Student: The target is a bacterial DNA-binding transcriptional regulator of the ArsR family: MELLEYHAKALKELGHPARLAVYKRLSKAGYQGLPVGSLQKELGIPGSTLSHHLSALMAAGLVKQQRDGRTLFCIAQYDRFDALVAYLQDQCCADEQ

The starting binder is an antibody Fv: VH: QVQLQESGPGLVKPSETLSLTCTVSGFSYKHYNDHWVRQAPGKGLEWLGVIDYRGTAYYNTPFTSRLTISVDTSKNQFSLKLSSVTAADTAVYYCARTYGNYFAHWGQGTLVTVSS VL: EIVLTQSPDFQSVTPKEKVTITCRASQSVFEQLHWYQQKPDQSPKLLIKHASLLASGIPSRFSGSGSGTDFTLTINSLEAEDAATYYCQQDLMIEPTFGQGTKLEIK

Predicted starting complex, target first:
Amino acid sequence: MELLEYHAKALKELGHPARLAVYKRLSKAGYQGLPVGSLQKELGIPGSTLSHHLSALMAAGLVKQQRDGRTLFCIAQYDRFDALVAYLQDQCCADEQ
Amino acid sequence: QVQLQESGPGLVKPSETLSLTCTVSGFSYKHYNDHWVRQAPGKGLEWLGVIDYRGTAYYNTPFTSRLTISVDTSKNQFSLKLSSVTAADTAVYYCARTYGNYFAHWGQGTLVTVSS
Amino acid sequence: EIVLTQSPDFQSVTPKEKVTITCRASQSVFEQLHWYQQKPDQSPKLLIKHASLLASGIPSRFSGSGSGTDFTLTINSLEAEDAATYYCQQDLMIEPTFGQGTKLEIK
Repeated sequence: MELLEYHAKALKELGHPARLAVYKRLSKAGYQGLPVGSLQKELGIPGSTLSHHLSALMAAGLVKQQRDGRTLFCIAQYDRFDALVAYLQDQCCADEQ
Repeated sequence: QVQLQESGPGLVKPSETLSLTCTVSGFSYKHYNDHWVRQAPGKGLEWLGVIDYRGTAYYNTPFTSRLTISVDTSKNQFSLKLSSVTAADTAVYYCARTYGNYFAHWGQGTLVTVSS
Repeated sequence: EIVLTQSPDFQSVTPKEKVTITCRASQSVFEQLHWYQQKPDQSPKLLIKHASLLASGIPSRFSGSGSGTDFTLTINSLEAEDAATYYCQQDLMIEPTFGQGTKLEIK
């Protein structure tokens, strides 16, 4: 019920081309993630715009951050994504029993 | 359904190494994170560290010099070693699993007492 | 580090009345805050996920609300079995943190 809204939020935020590109780049980086500055440079997104997109992804649980000294790393959350996929697949074709 | 069960000695002498194993059974998503959380008698929950299925670990800062968390995927187990223990390490130790958010599964907990 | 401060630390409560427990985060955690119930001699049990989503098998008298820094757990009609310690927990950062706990006792 409210689980629907949780997963709908992830789909909403991923449905924006810039946020999808951010998520995909972080997914490629793996568990080490990327510094915010590297992500900004690689994607060519203005700093304030990237900050807005990261906040949206974090609010949806798709990205988390970790500080290592002066560097803030962004890390894609694969288990959050897997839960979304599993939710979409749940009860697929159940009425065909 | 995932189930977690802690095992190991209930009594450890000061200055020695506390060693626990958590055995995980049941179906699980492949992108899981396995944690150790402890609770001193009458106190709150204290997160110790996490290890992912690939063996990458993160430790709570006060424990970085004494704590090792490892995984044995062939046995569906992960382990805790806490060196140089004192009475302050007396606690109930829980293993727990997340899928990147809330603690979805908890073991029953095992009391470890540090005493001579 | 994100510090979670719960209020109150302890509360004596009367059955069938409404109980409210708060959790304040030192910075915004959006809706990435979860609640656990721990009865004596038991492991913690997930109660509320993502600020407001009821976990499976949890009675509807439990509810959660809030976002950002201020969160509330509500028990709308307290039952004797709800005497327990309640913890909030954030998962915005890789390192999770817990509130200090709120112990509810029956008057």

Where do they meet?

Tutor: Across the target's helices, strands and a loop. H: and L: mark the antibody's heavy and light chains, each numbered sequentially; unprefixed residues are the target's. The heavy chain covers Tyr31, Asp79 and Asp82, while the light chain reaches Tyr6, Met58, Ala59 and the strand from Lys64 to Gln66. Every structure and binding verdict here comes from computation, not experiment.

Student: With that as the template, what do L:p.Leu53Ile and L:p.Ile94Leu do?

Tutor: The predicted effect is negative. L:Leu53 lies against Glu2, and L:Ile94 against Lys64, Gln66 and Ile75. Both mutations alter only branching, so shape may matter, but the variant has no reliable pose to show how.

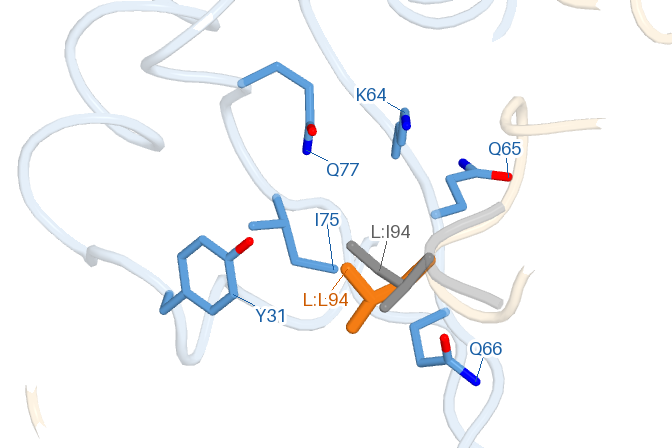
L:p.Ile94Leu near Lys64, Gln66 and Ile75, with the old side chain gray, the new orange and target residues blue. Each close-up shows one of several predicted models, with close polar atoms joined by dashes; the description keeps to bonds found in a majority of the models.

Student: What about H:p.Gly100Asn?

Tutor: It is predicted to improve binding, and becomes the template. Glycine offers backbone hydrogen bonds to Lys64 and Asp79. Asparagine keeps the latter, bonds to Tyr6 and rests against Tyr6 and Ala83, while H:Asn101 picks up Lys64. A small polar side chain apparently fills unused space.

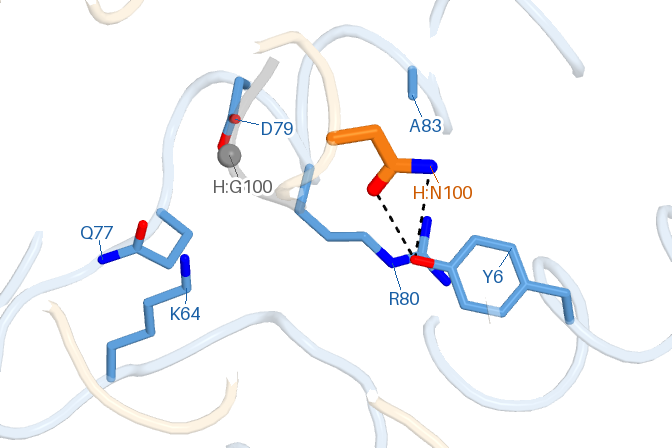
H:p.Gly100Asn with Tyr6, Asp79 and Ala83.

Student: And H:p.His31Arg with L:p.Phe30Tyr?

Tutor: They are expected to help greatly, and both carry forward. H:Arg31 replaces histidine's hydrogen bonds to Asp82 with a salt bridge, and H:Asn33 and H:Asp52 gain hydrogen bonds to Tyr78. L:Tyr30 meets Ala59 as phenylalanine does. Charge pairing is a plausible reason, though neither mutation is tested alone.

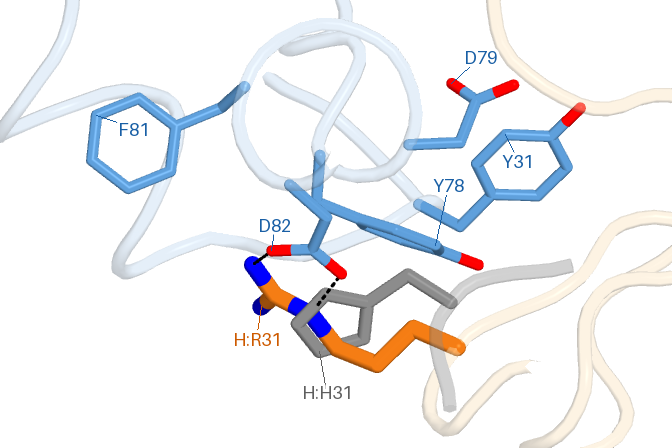
H:p.His31Arg beside Tyr78 and Asp82.

Student: How does L:p.Ile94Asn fare?

Tutor: It is predicted to be highly damaging. Isoleucine nestles among Tyr31, Lys64, Gln66 and Ile75, its backbone bonded to that of Gln65. The variant cannot be placed confidently; a polar amide probably suits this largely nonpolar contact poorly.

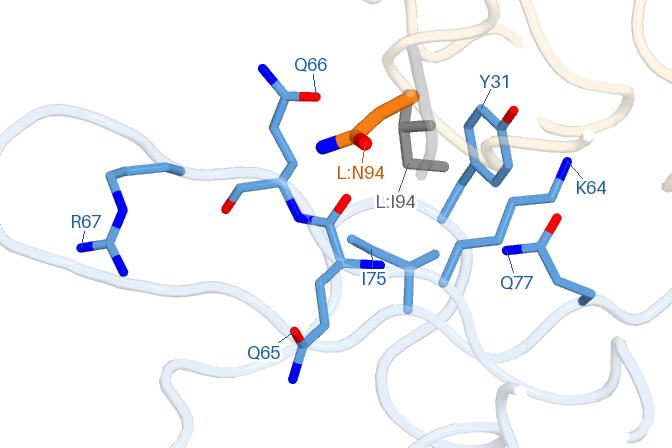
L:p.Ile94Asn laid onto the template's pose, near Tyr31, Lys64 and Ile75.

Student: What happens with H:p.Asn100Phe and H:p.Asn101His?

Tutor: The predicted effect is strongly negative. The asparagines supply hydrogen bonds to Tyr6, Lys64, Asp79 and the Gly61 backbone. Rings may be too bulky for this network, but no dependable pose confirms that.

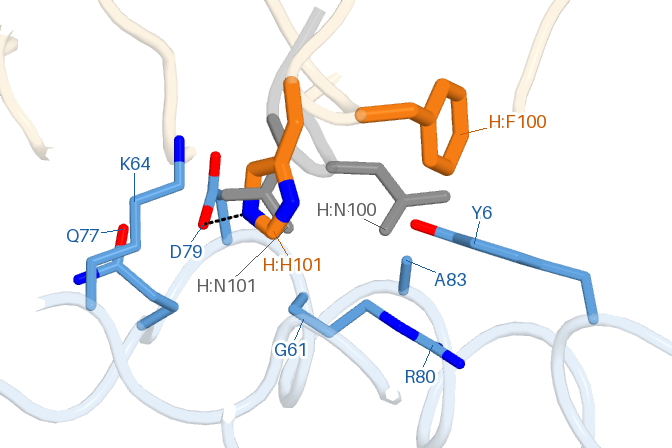
H:p.Asn100Phe and H:p.Asn101His among Tyr6, Gly61, Lys64 and Asp79.

Student: Suppose H:p.Arg31Tyr comes with L:p.Met93Thr, L:p.Ile94Trp and L:p.Glu95Thr?

Tutor: That is expected to hurt badly. H:Tyr31 touches Asp82 without a salt bridge, and L:Thr93 only grazes Gln65, where methionine packs. L:Trp94 adds contact with Gln77 and L:Thr95 bonds to Gln66, but the heavy chain loses hydrogen bonds to Tyr78. The losses seem to outweigh the gains.

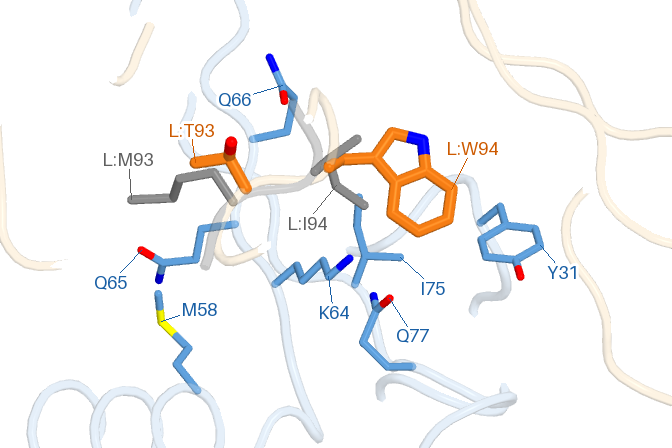
L:p.Ile94Trp and L:p.Met93Thr along Lys64, Gln65 and Gln66.

Student: What of H:p.Asn33Leu, H:p.Thr56Val, L:p.Leu53Ile and L:p.Pro96Glu?

Tutor: Together they are predicted to be beneficial, giving a new template. H:Leu33 trades a hydrogen bond to Tyr78 for packing across Tyr31, Tyr78 and Asp79. L:Glu96 forms a salt bridge with Lys64, where proline makes no steady contact. H:Val56 keeps threonine's partners, and L:Ile53 keeps Met1 and Glu2 but drops Leu3. The new packing and charge pair are likely contributors, though neither is isolated.

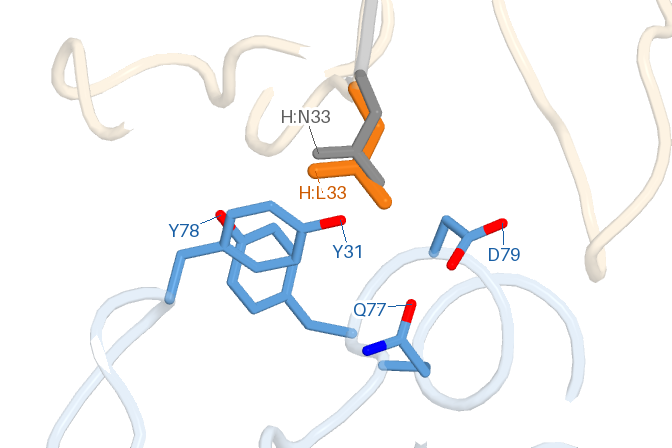
H:p.Asn33Leu with Tyr31, Tyr78 and Asp79.

Student: And H:p.Asp52Trp plus H:p.Asn101Lys?

Tutor: This variant is predicted to impair binding. Tryptophan still touches Tyr31 and Tyr78 but lacks aspartate's hydrogen bond to Tyr78. H:Lys101 gives up bonds to Tyr6 and Gly61 and sits near Lys64, which probably repels it.

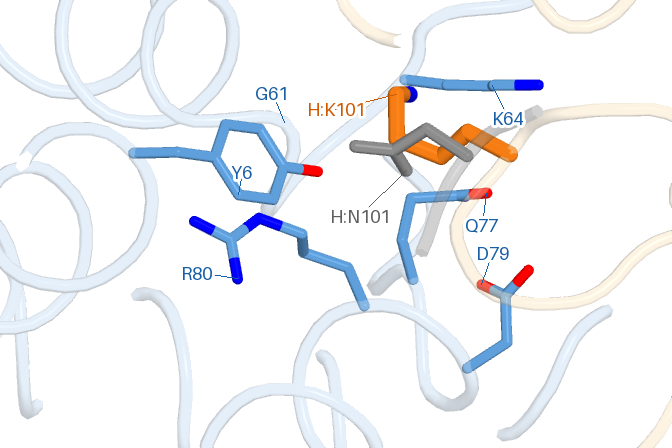
H:p.Asn101Lys near Tyr6, Gly61 and Lys64.

Student: What does H:p.Val56Ile do?

Tutor: It is predicted to be neutral, so the template keeps valine. Both side chains lie against Tyr31 and Gln32; the extra carbon finds no new partner.

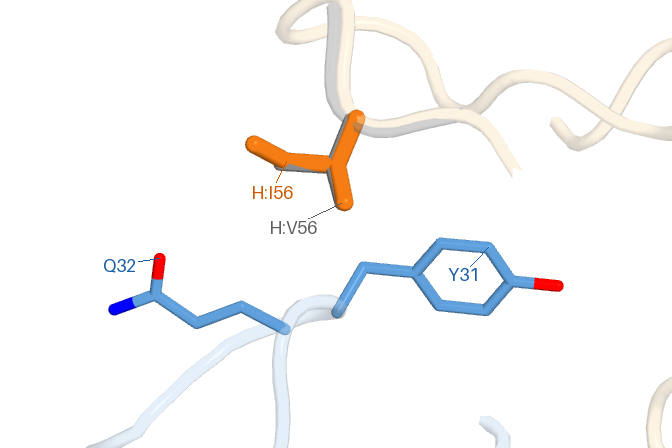
H:p.Val56Ile beside Tyr31 and Gln32.

Student: How about H:p.Asp52Ile with H:p.Tyr53Phe?

Tutor: The pair is predicted to be strongly deleterious. Both positions lose Tyr78, including aspartate's hydrogen bond, and H:Leu33, H:Val50 and H:Tyr58 come off Tyr31. Even this aromatic patch seems to need a polar partner.

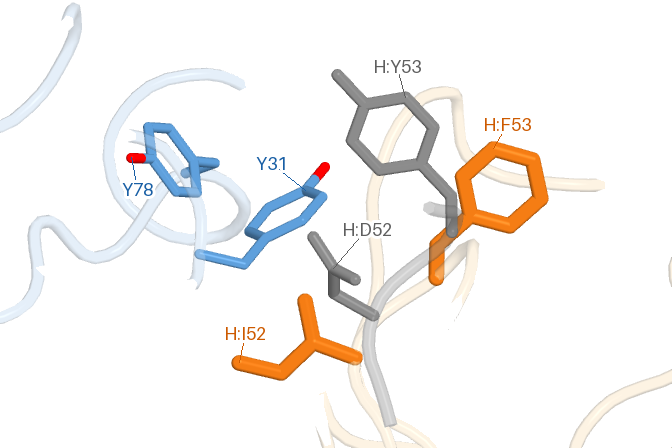
H:p.Asp52Ile and H:p.Tyr53Phe with Tyr31 and Tyr78.

Student: And L:p.Leu92Glu by itself?

Tutor: It is expected to hurt considerably. Leucine leans on Met58, whose greasy side chain would presumably offer a carboxylate little in return for shedding water. The variant yields no trustworthy pose.

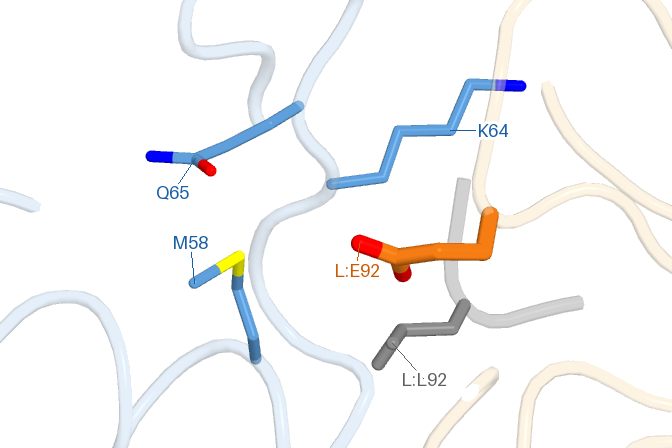
L:p.Leu92Glu near Met58, Lys64 and Gln65.

Student: What follows from H:p.Tyr53Arg, H:p.Tyr99Asn, L:p.Tyr30Phe and L:p.Ser52Arg?

Tutor: They are predicted to impair binding severely. The heavy-chain tyrosines pack against Tyr78 and Ala83, which their replacements hardly reach. L:Phe30 retains Ala59. L:Arg52 exchanges a bond to the Met1 backbone for a salt bridge with Glu5, apparently too little compensation.

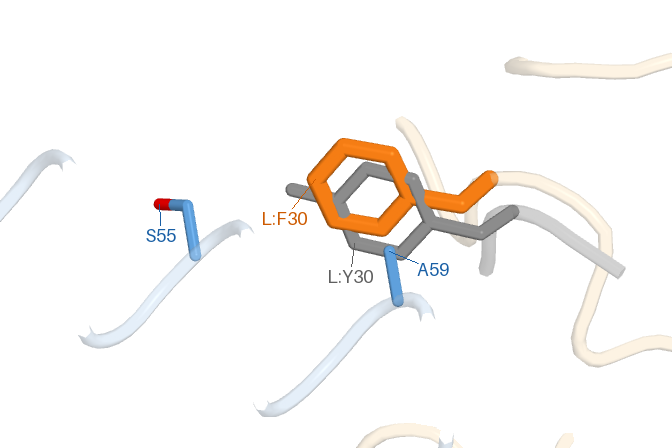
L:p.Tyr30Phe beside Ser55 and Ala59.

Student: And H:p.Leu33Met, H:p.Asp52Tyr, H:p.Tyr58Asn and L:p.Gln32Trp?

Tutor: Here the predicted effect is sharply negative. All three heavy-chain positions loosen their hold on Tyr31 or Tyr78, and H:Tyr58's bonds to the Tyr31 and Gln32 backbone disappear. L:Trp32 replaces a hydrogen bond to Tyr6 with broad contact around Tyr6 and Ala59, seemingly without making up the loss.

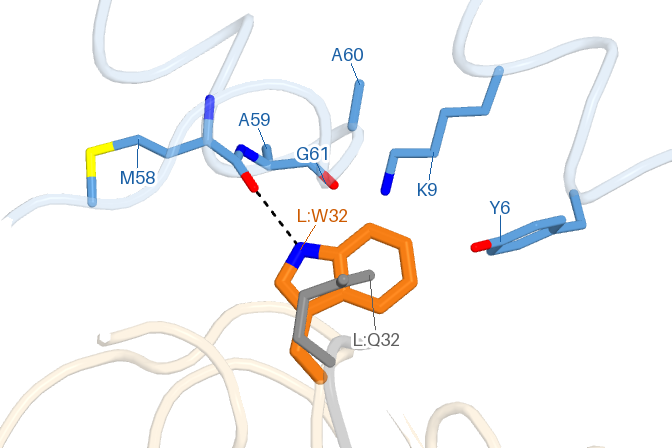
L:p.Gln32Trp with Tyr6, Met58 and Ala59.

Student: What if H:p.Arg31His, H:p.Asn100Gly, L:p.Tyr30Phe and L:p.Ile53Leu restore those starting residues?

Tutor: That is predicted to be deleterious. The Asp82 salt bridge becomes a hydrogen bond, and glycine loses asparagine's contacts with Arg80 and Ala83. The light-chain replacements still touch the target, so the heavy-chain losses look the likelier cause.

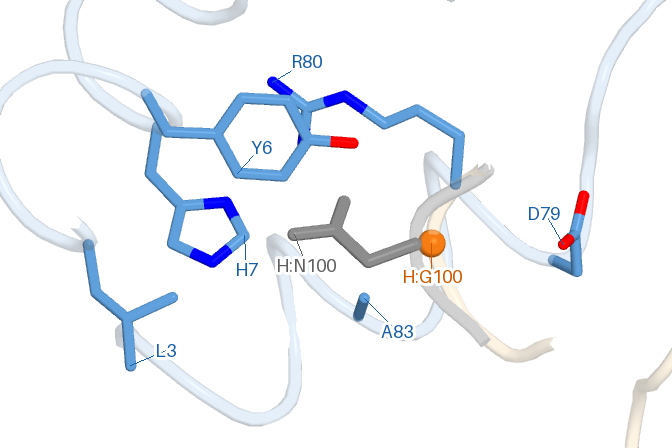
H:p.Asn100Gly near Tyr6, Arg80 and Ala83.

Student: How do H:p.Arg31Phe, H:p.Tyr99Leu, L:p.Met93Gln and L:p.Glu95Ser fare?

Tutor: They are predicted to be very damaging. The template's residues provide the Asp82 salt bridge, packing on Ala83 and Gln65, and a hydrogen bond to Gln66. Phenylalanine cannot pair charges, but with the pose uncertain, contacts cannot assign the blame.

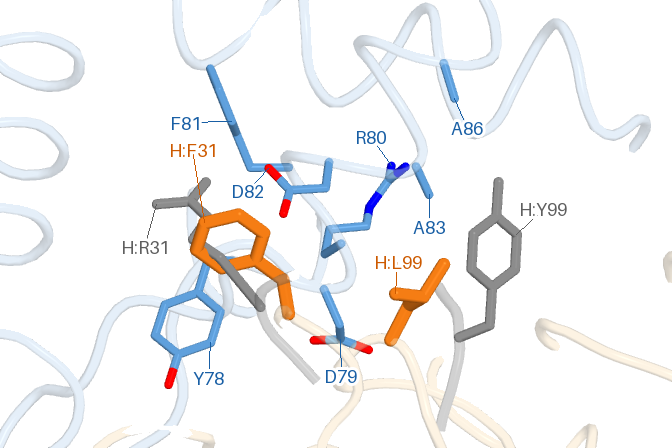
H:p.Arg31Phe and H:p.Tyr99Leu laid onto the template's pose, near Tyr78, Asp82 and Ala83.

Student: And H:p.Arg31Tyr with L:p.Leu92Tyr?

Tutor: This variant is expected to hurt. L:Tyr92 preserves contact with Met58, but H:Tyr31 forfeits the Asp82 salt bridge, and H:Leu33 slips off Tyr78 and Asp79. Every variant replacing H:Arg31 falls behind, suggesting its charge matters, although other mutations always come along.

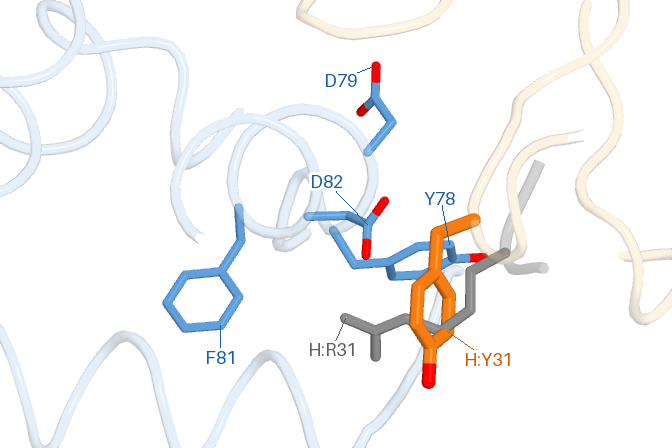
H:p.Arg31Tyr beside Tyr78 and Asp82.

Student: Which design is best overall?

Tutor: The template carrying H:p.His31Arg, H:p.Asn33Leu, H:p.Thr56Val, H:p.Gly100Asn, L:p.Phe30Tyr, L:p.Leu53Ile and L:p.Pro96Glu. It is predicted to bind far better than the start, with a confidently modelled interface. Its sequence is: VH: QVQLQESGPGLVKPSETLSLTCTVSGFSYKRYLDHWVRQAPGKGLEWLGVIDYRGVAYYNTPFTSRLTISVDTSKNQFSLKLSSVTAADTAVYYCARTYNNYFAHWGQGTLVTVSS VL: EIVLTQSPDFQSVTPKEKVTITCRASQSVYEQLHWYQQKPDQSPKLLIKHASILASGIPSRFSGSGSGTDFTLTINSLEAEDAATYYCQQDLMIEETFGQGTKLEIK

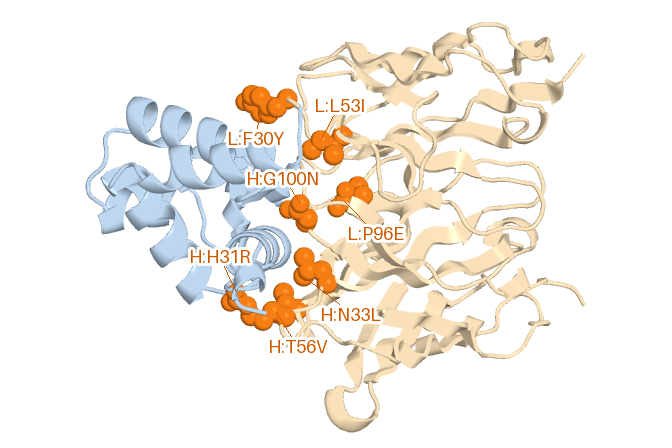
The final complex, with the target pale blue, the binder pale orange and side chains differing from the start as orange spheres.

Student: So what does this target want?

Tutor: From single mutations, the predictions favor asparagine over glycine at H:100, and nonpolar L:Leu92 and L:Ile94 against Met58 and the Lys64 strand, while valine or isoleucine serves at H:56. Combined mutations point, less directly, to opposite charges, H:Arg31 facing Asp82 and L:Glu96 facing Lys64, and to compact, polar H:Asn101. They also favor surrounding Tyr31 and Tyr78 with H:Leu33, H:Tyr53, H:Tyr58 and hydrogen-bonding H:Asp52. They argue against a carboxylate at L:92, an amide at L:94, rings at H:100 and H:101 together, positive charge beside Lys64, and bulky replacements for H:Asp52.